The target is a malectin domain-containing protein from Planctomycetaceae, possibly just one domain of it.

Target sequence: MTARDHGWVASSGVTGLQTLTIRLDKTAKAPRSYTVRLHFCEPDDVKPGQRVFDVRLGGKSVLEEFDVMATTRTRPKAVVREFKKVTAATELTIDLVARTGTPLLNGVEIVAEDLNRE

Starting minibinder: GYWIPLMFPDKPIPIPVFDVPPDRIEIEFDEEENIVRVYIEDKNGEVVRVYEVDPDTGRVKRLL

Here is the predicted structure of the unmutated complex.
Amino acid sequence: MTARDHGWVASSGVTGLQTLTIRLDKTAKAPRSYTVRLHFCEPDDVKPGQRVFDVRLGGKSVLEEFDVMATTRTRPKAVVREFKKVTAATELTIDLVARTGTPLLNGVEIVAEDLNRE
Amino acid sequence: GYWIPLMFPDKPIPIPVFDVPPDRIEIEFDEEENIVRVYIEDKNGEVVRVYEVDPDTGRVKRLL
């Protein structure tokens, strides 16, 4: 149970967003490894096939023809997709490319995989 | 309004509610000043909103 309040994911979010850039460490000299979790929760009364998009993470395609309603079959229901060993230095870019309708994104978790910090 | 919850590295970062539909969002942490800057861009690539957010209190200052 990492995010205790999944309700904030279901009550938040944006449609139509194409790019989110997060500046991780402007002084980074070498890439670090991150676990990234993307949260989705369909806000509209759409059927499977009506909101379909691709996701790129750090320029790499990680989801193709992603369809929240095809996955959940009901709403509102949160879907989380986790990606480990995502390398990024100063920034991480998330691209959302619509195939049908508009893209959707409700939340982003970014966790350093070398959790050696005090 | 719109906002996207962000957890980085392991704490929620409050992102302000904004009143324009975004095409692109950029979020920058300034660790030295302990400030989060949020830039909202429209479909033409123009920055139409800029916010500074105190990550500890959630206090928001709109710059643009």

All structures and binding changes here are computer predictions, and none is a lab measurement.

## Variant 1: positions 8 and 22

Editing the binder with Phe8→His and Pro22→Lys makes predicted binding much weaker. In the starting design, Phe8 rests against the target's Leu24, Tyr34 and Ile110, and Pro22 against its Val14 and Leu17. The variant has no reliable docked position, plausibly because both edits bring polar groups to greasy surfaces. The starting design remains the current lead.

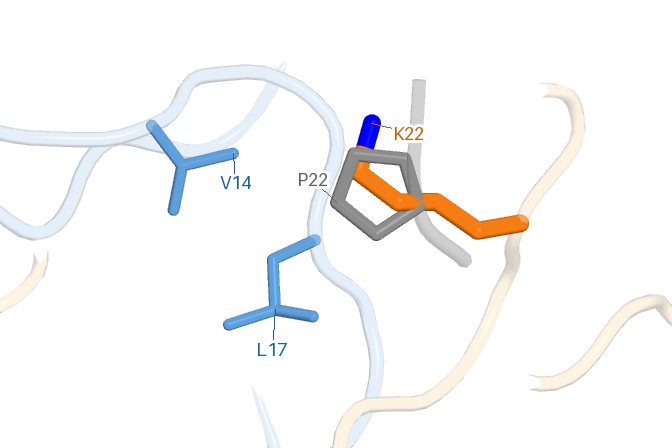
Pro22→Lys beside target Val14 and Leu17, with the old side chain gray, the new one orange and target residues blue. The close-ups each come from a single predicted structure, whose polar contacts are dashed; the text counts only contacts that most of the models share.

## Variant 2: positions 7 and 9

In silico, affinity with Met7→Lys and Pro9→Gln improves greatly over the current lead. Lys7, in the binder's first strand, keeps the backbone hydrogen bonds to target Val108 and Ile110, still lies against Glu109, whose charge it complements, and adds contact with target Trp8.

Pro9, in the following loop, only grazed the target. Gln9 hydrogen-bonds to the backbones of target Ile110 and Ala112. Unlike proline, it has a backbone NH to donate, which may extend the strand pairing. Either edit could drive the gain, and both carry forward.

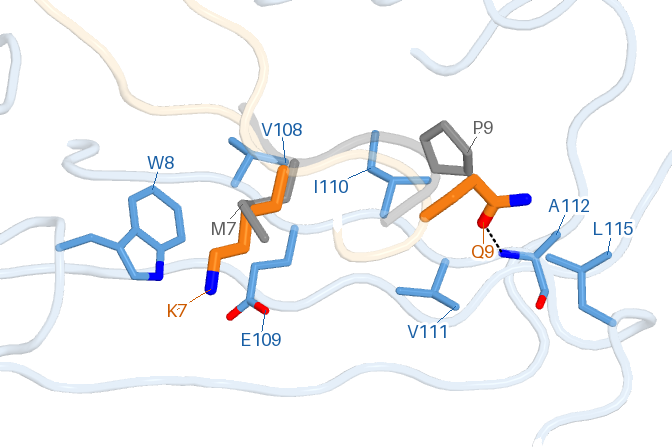
Met7→Lys and Pro9→Gln with target Trp8 and the stretch from Val108 to Ala112.

## Variant 3: positions 9, 23 and 26

For predicted binding, Gln9→Pro, Asp23→Glu and Glu26→Arg are a large step backward. Restoring proline removes position 9's hydrogen bonds. In the binder's second strand, Glu23 keeps the backbone pairing but loses Asp23's additional hydrogen bond to target Gln18. Arg26 gives up the salt bridge to target Arg23 and finds one with target Glu91. The binder shifts, and its first strand loses packing on target Trp8 and Val108. The current lead stands.

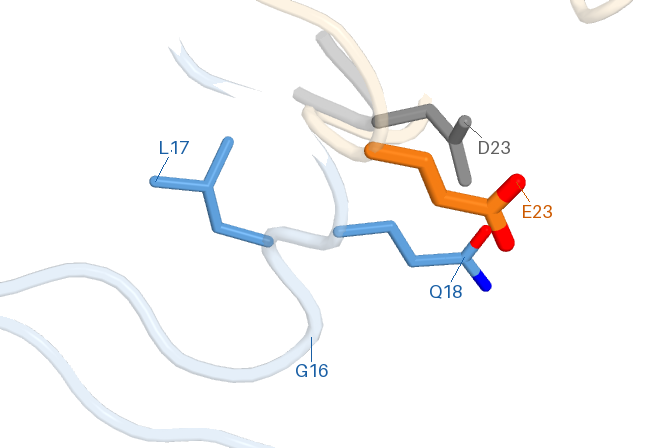
Asp23→Glu beside target Gly16, Leu17 and Gln18.

## Variant 4: positions 24 and 25

In the model, Arg24→Lys and Ile25→Phe render the binder far less sticky toward the target. Lys24 still touches target Thr19, while Phe25 retains the packing on target Leu17 and Leu20 and the backbone bonds to Thr19 and Thr21. The contacts don't explain the drop, though an aromatic ring may fit poorly where isoleucine sat. Neither edit is kept.

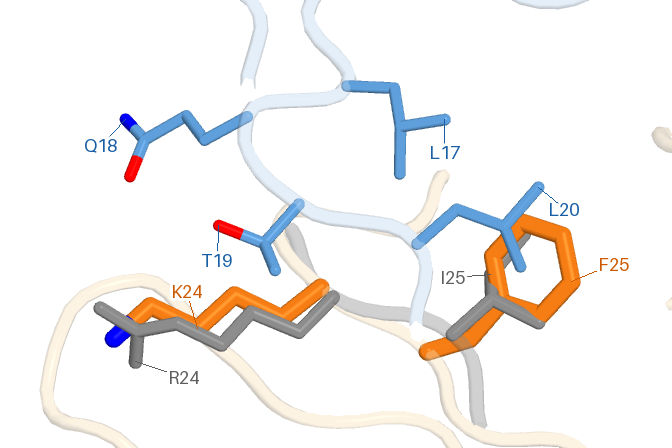
Arg24→Lys and Ile25→Phe with target Leu17, Gln18, Thr19 and Leu20.

## Variant 5: positions 2 and 6

Computed for Tyr2→Gly and Leu6→Phe: essentially unaltered binding. Gly2 loses the tyrosine's contact with target Val14, while Phe6 reaches beyond target Val108 to Ile22 and Ile110. A loss and a gain may cancel, or neither may matter much. Position 6 appears to have room for a larger hydrophobic group, but the current lead is unchanged.

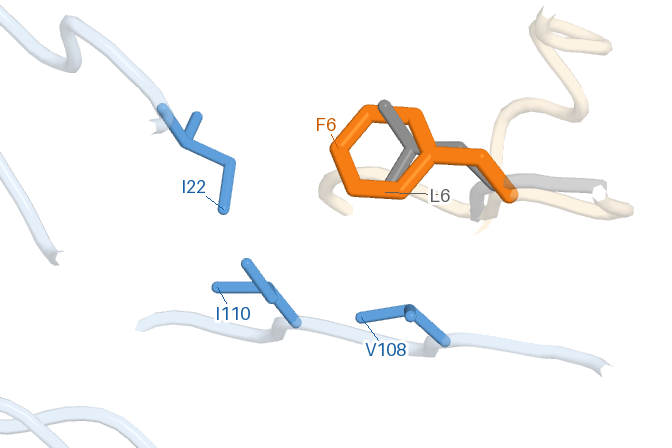
Leu6→Phe among target Ile22, Val108 and Ile110.

## Variant 6: positions 3 and 27

Trp3→Leu with Ile27→Gln makes predicted binding much weaker. In the current lead, Trp3 lies against target Ser12 and backbone-bonds to Gly13, while Ile27 covers target Leu20 and pairs with Thr21 and Arg23. No dependable complex emerges for the variant. Losing the aromatic ring or putting an amide against leucine could each be responsible, and both edits are dropped.

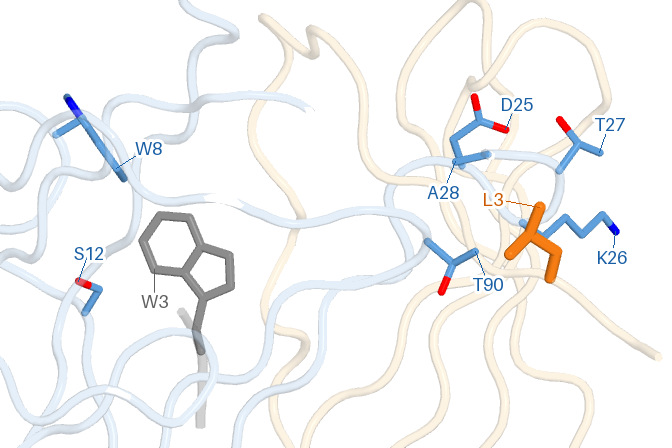
Trp3→Leu near target Trp8 and Ser12, with the variant laid onto the earlier design's pose.

## Variant 7: positions 3 and 23

In silico, affinity with Trp3→Tyr and Asp23→His improves over the current lead. Tyr3 keeps the same contacts with target Ser12 and Gly13. His23 likewise preserves the backbone pairing with target Gln18 and Thr19, along with the additional hydrogen bond to Gln18. Both are conservative in what they touch, so the contacts leave the gain unexplained. This variant becomes the current lead.

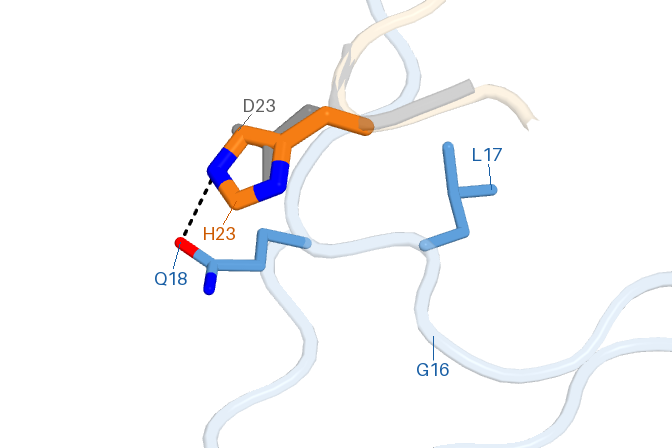
Asp23→His next to target Gly16, Leu17 and Gln18.

## Variant 8: positions 7 and 25

For modelled binding, Lys7→Phe and Ile25→Asn are a major step backward, and the binder's placement becomes uncertain. Phenylalanine cannot offer lysine's positive charge to target Glu109. Asparagine is a polar substitute for the isoleucine covering target Leu17 and Leu20, and it also favors strands less. Either could undermine the interface, and neither is kept.

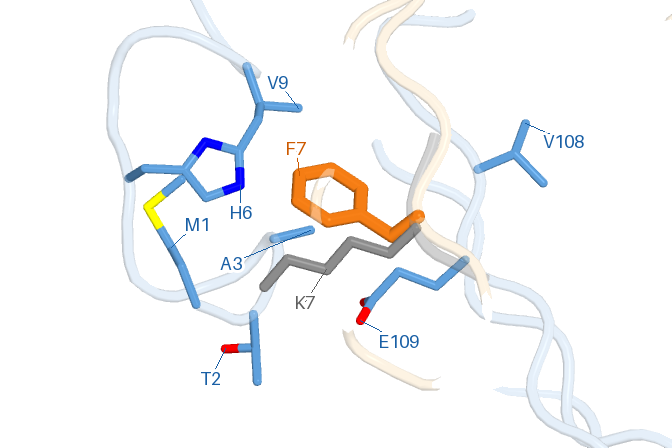
Lys7→Phe with target Val108, Glu109 and residues near the target's N-terminus.

## Variant 9: positions 6 and 29

In the model, Leu6→Asp and Phe29→Leu leave the binder far less sticky, with no trustworthy bound arrangement. In the current lead, Leu6 contacts target Val108, and Phe29 leans on target Ile22 while backbone-bonding to Arg23. Burying aspartate's charge against valine is the likelier problem, although the smaller side chain at 29 may contribute. The current lead stays.

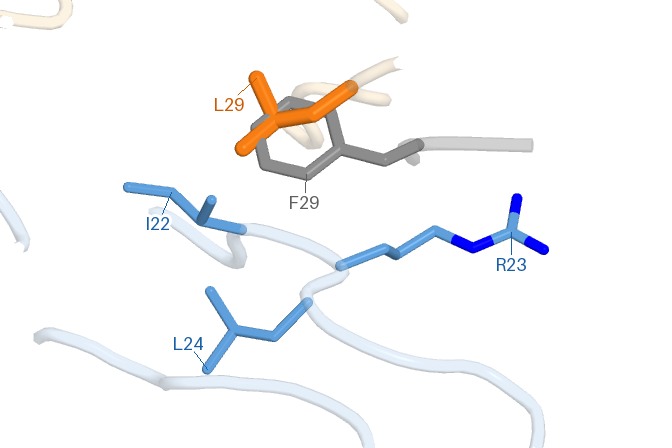
Phe29→Leu alongside target Ile22, Arg23 and Leu24.

## Variant 10: positions 6 and 26

Computed for Leu6→Lys and Glu26→Gln: much weaker binding. Again the binder cannot be placed with confidence. Lys6 would bring the opposite charge from aspartate to target Val108, apparently with no more success, while neutral Gln26 cannot maintain the salt bridge to target Arg23. Both edits are discarded.

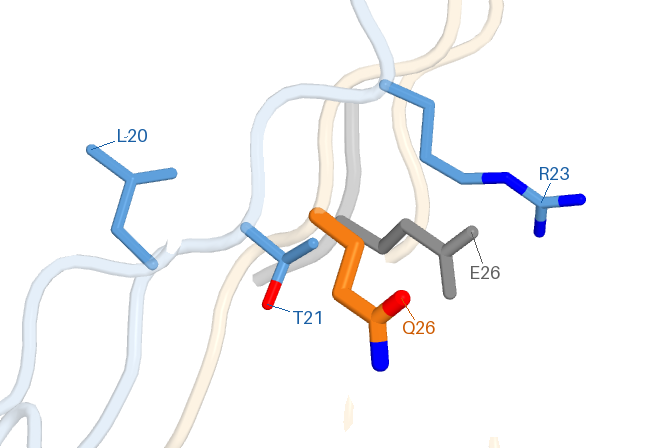
Glu26→Gln near target Leu20, Thr21 and Arg23, with the variant laid onto the earlier design's pose.

## Variant 11: positions 4, 6 and 10

Together, Ile4→Leu, Leu6→Glu and Asp10→Lys make predicted binding much weaker. The binder docks differently: Leu4 merely brushes target Leu115, where Ile4 sat on Val14 and Gly107, and neither Glu6 nor Lys10 holds a lasting contact. Asp10 lay near the like-charged target Glu109, so reversing its charge looks helpful on paper. Any benefit may be masked by another charge at position 6. None carries forward.

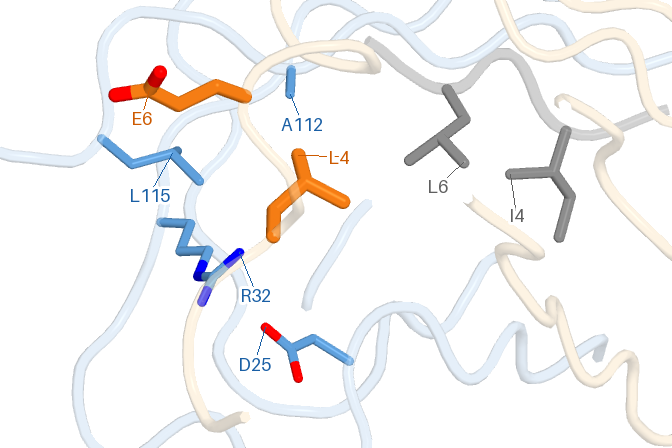
Ile4→Leu and Leu6→Glu with target Asp25, Arg32, Ala112 and Leu115, the old binder laid onto the new pose.

## Variant 12: positions 4 and 28

In silico, affinity with Ile4→Asp and Glu28→Arg falls far below the current lead's. Asp4 loses the isoleucine's packing, and Arg28 puts a positive charge next to target Arg23. The binder slips, its Tyr2 and Tyr3 leaving the target's Ser12–Val14 loop for the Leu24–Lys26 stretch. Lost hydrophobic contact and charge repulsion are both plausible causes. The current lead holds.

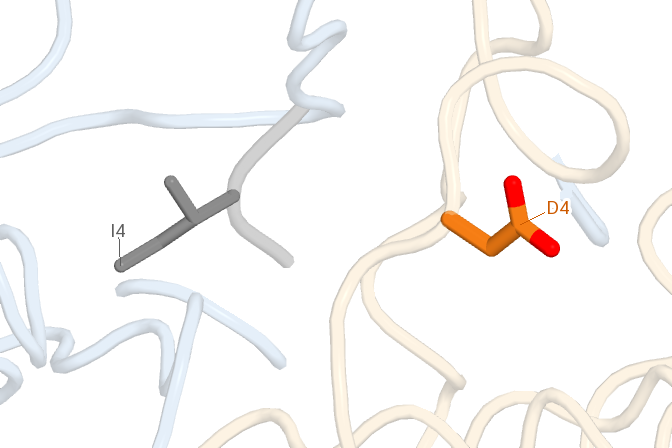
Ile4→Asp with the old binder laid onto the new pose, where no target residue is close enough to draw.

## Variant 13: positions 5, 8 and 28

For predicted binding, Pro5→Ser, Phe8→Tyr and Glu28→Ala are an improvement over the current lead. Ser5 gives up proline's packing on target Trp8, Val9 and Ser12, but adds backbone pairing with Asn106 to that with Val108, perhaps thanks to its free NH. Tyr8 still meets target Leu24 and Ile110, and Ala28 still touches target Arg23.

Nearby, binder Leu6 and Ile27 gain contact with target Ile22, and binder Ile4 finds Leu105, while Tyr2 and Ile4 let go of target Val14. The credit can't be divided, and all three edits enter the current lead.

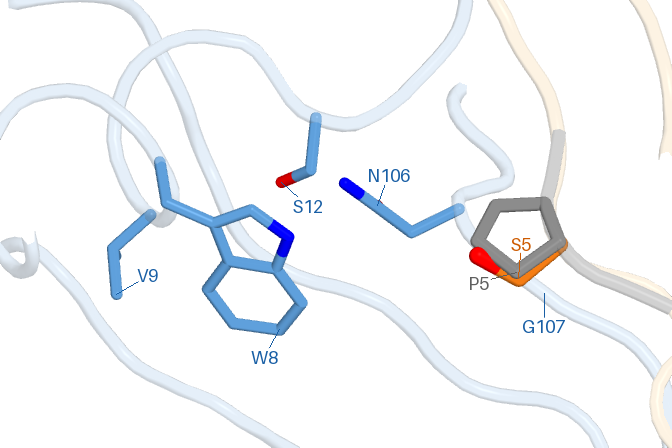
Pro5→Ser with target Trp8, Val9, Ser12, Asn106 and Gly107.

## Variant 14: positions 6, 25 and 27

In the model, Leu6→Met, Ile25→Ser and Ile27→Thr render the binder much less sticky. Ser25 and Thr27 keep their backbone hydrogen bonds but lose the packing on target Leu17, Leu20 and Ile22. Met6 retains target Ile22 and loses Val108. This suggests that strand pairing needs hydrophobic side chains to back it up. The edits are dropped.

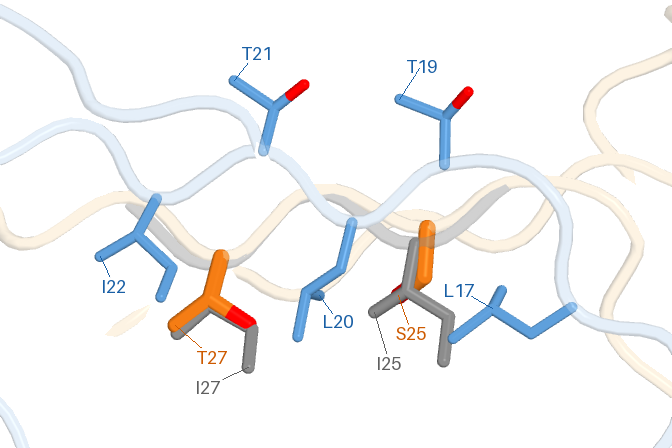
Ile25→Ser and Ile27→Thr against target Leu17 and the stretch from Thr19 to Ile22.

## Variant 15: positions 9, 25 and 27

Computed for Gln9→Met, Ile25→His and Ile27→Phe: far weaker binding. Met9 reaches target Leu115 but cannot make glutamine's side-chain hydrogen bond to the Ala112 backbone. His25 loses target Leu17, Phe27 loses target Ile22, and binder Leu6 comes away from both Ile22 and Val108. The rings may disrupt the close fit the isoleucines allow. The current lead is retained.

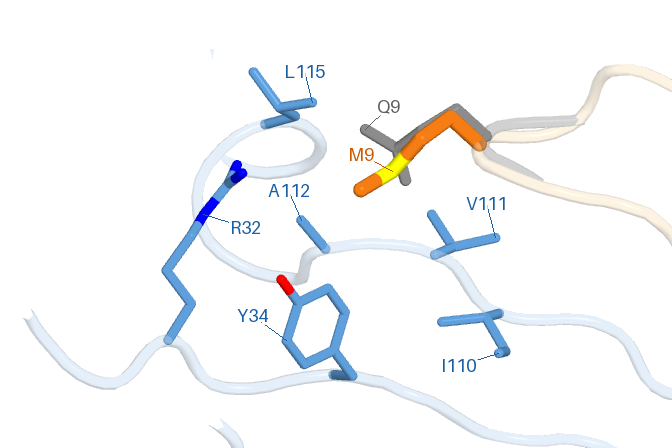
Gln9→Met with target Ile110, Val111, Ala112 and Leu115.

## Variant 16: positions 8, 10 and 26

Tyr8→Phe, Asp10→Trp and Glu26→Tyr make predicted binding much weaker. The binder adopts another orientation: Phe8 moves to target Val14 and Leu17, Trp10 finds no stable partner, and Tyr26 trades the salt bridge with target Arg23 for contacts around target Trp8 and Glu109. Earlier leads carry Phe8, so the other edits are the stronger suspects. None is kept.

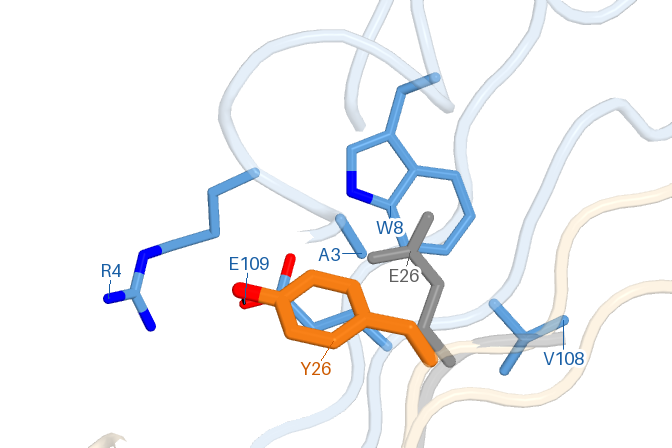
Glu26→Tyr with target Ala3, Arg4, Trp8 and Glu109, the old binder laid onto the new pose.

## What this target wants

The best design is variant 13, which has a confidently modelled interface and is predicted to bind far better than the start. It carries Trp3→Tyr, Pro5→Ser, Met7→Lys, Phe8→Tyr, Pro9→Gln, Asp23→His and Glu28→Ala.

Final sequence: GYYISLKYQDKPIPIPVFDVPPHRIEIAFDEEENIVRVYIEDKNGEVVRVYEVDPDTGRVKRLL

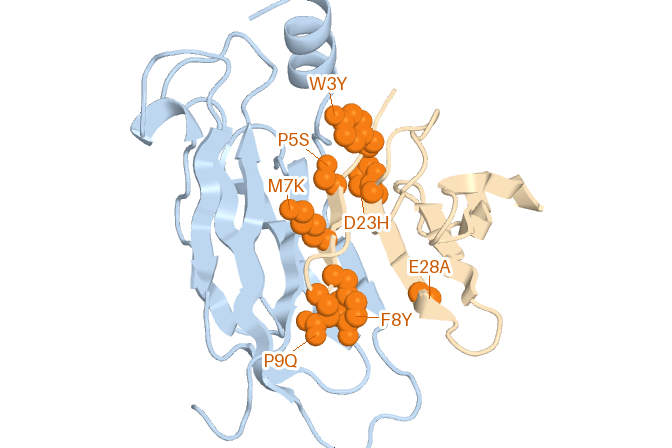
The final complex, with the target pale blue, the binder pale orange and side chains that differ from the start as orange spheres.

The predictions favor two binder stretches pairing backbone to backbone with the target: positions 5–9 along target Asn106–Ile110, and 23–29 along target Gln18–Arg23. Replacing the prolines at binder positions 5 and 9 accompanies added hydrogen bonds and better predicted binding.

They also favor hydrophobic support from the binder: isoleucines at 25 and 27 over target Leu17, Leu20 and Ile22, leucine or phenylalanine at 6 against target Val108, and Ile4, Phe29 and aromatics at 3 and 8. The preferred polar partners are binder Lys7 by target Glu109, Gln9 by Ala112, His23 by Gln18, and Glu26 by Arg23.

What the predictions disfavor is charge at binder positions 4 or 6, polar or aromatic replacements for Ile25 and Ile27, and arginine facing target Arg23. Because the edits all come in combinations, these preferences are inferences, best supported where a pattern repeats, as at positions 6, 25, 26 and 27.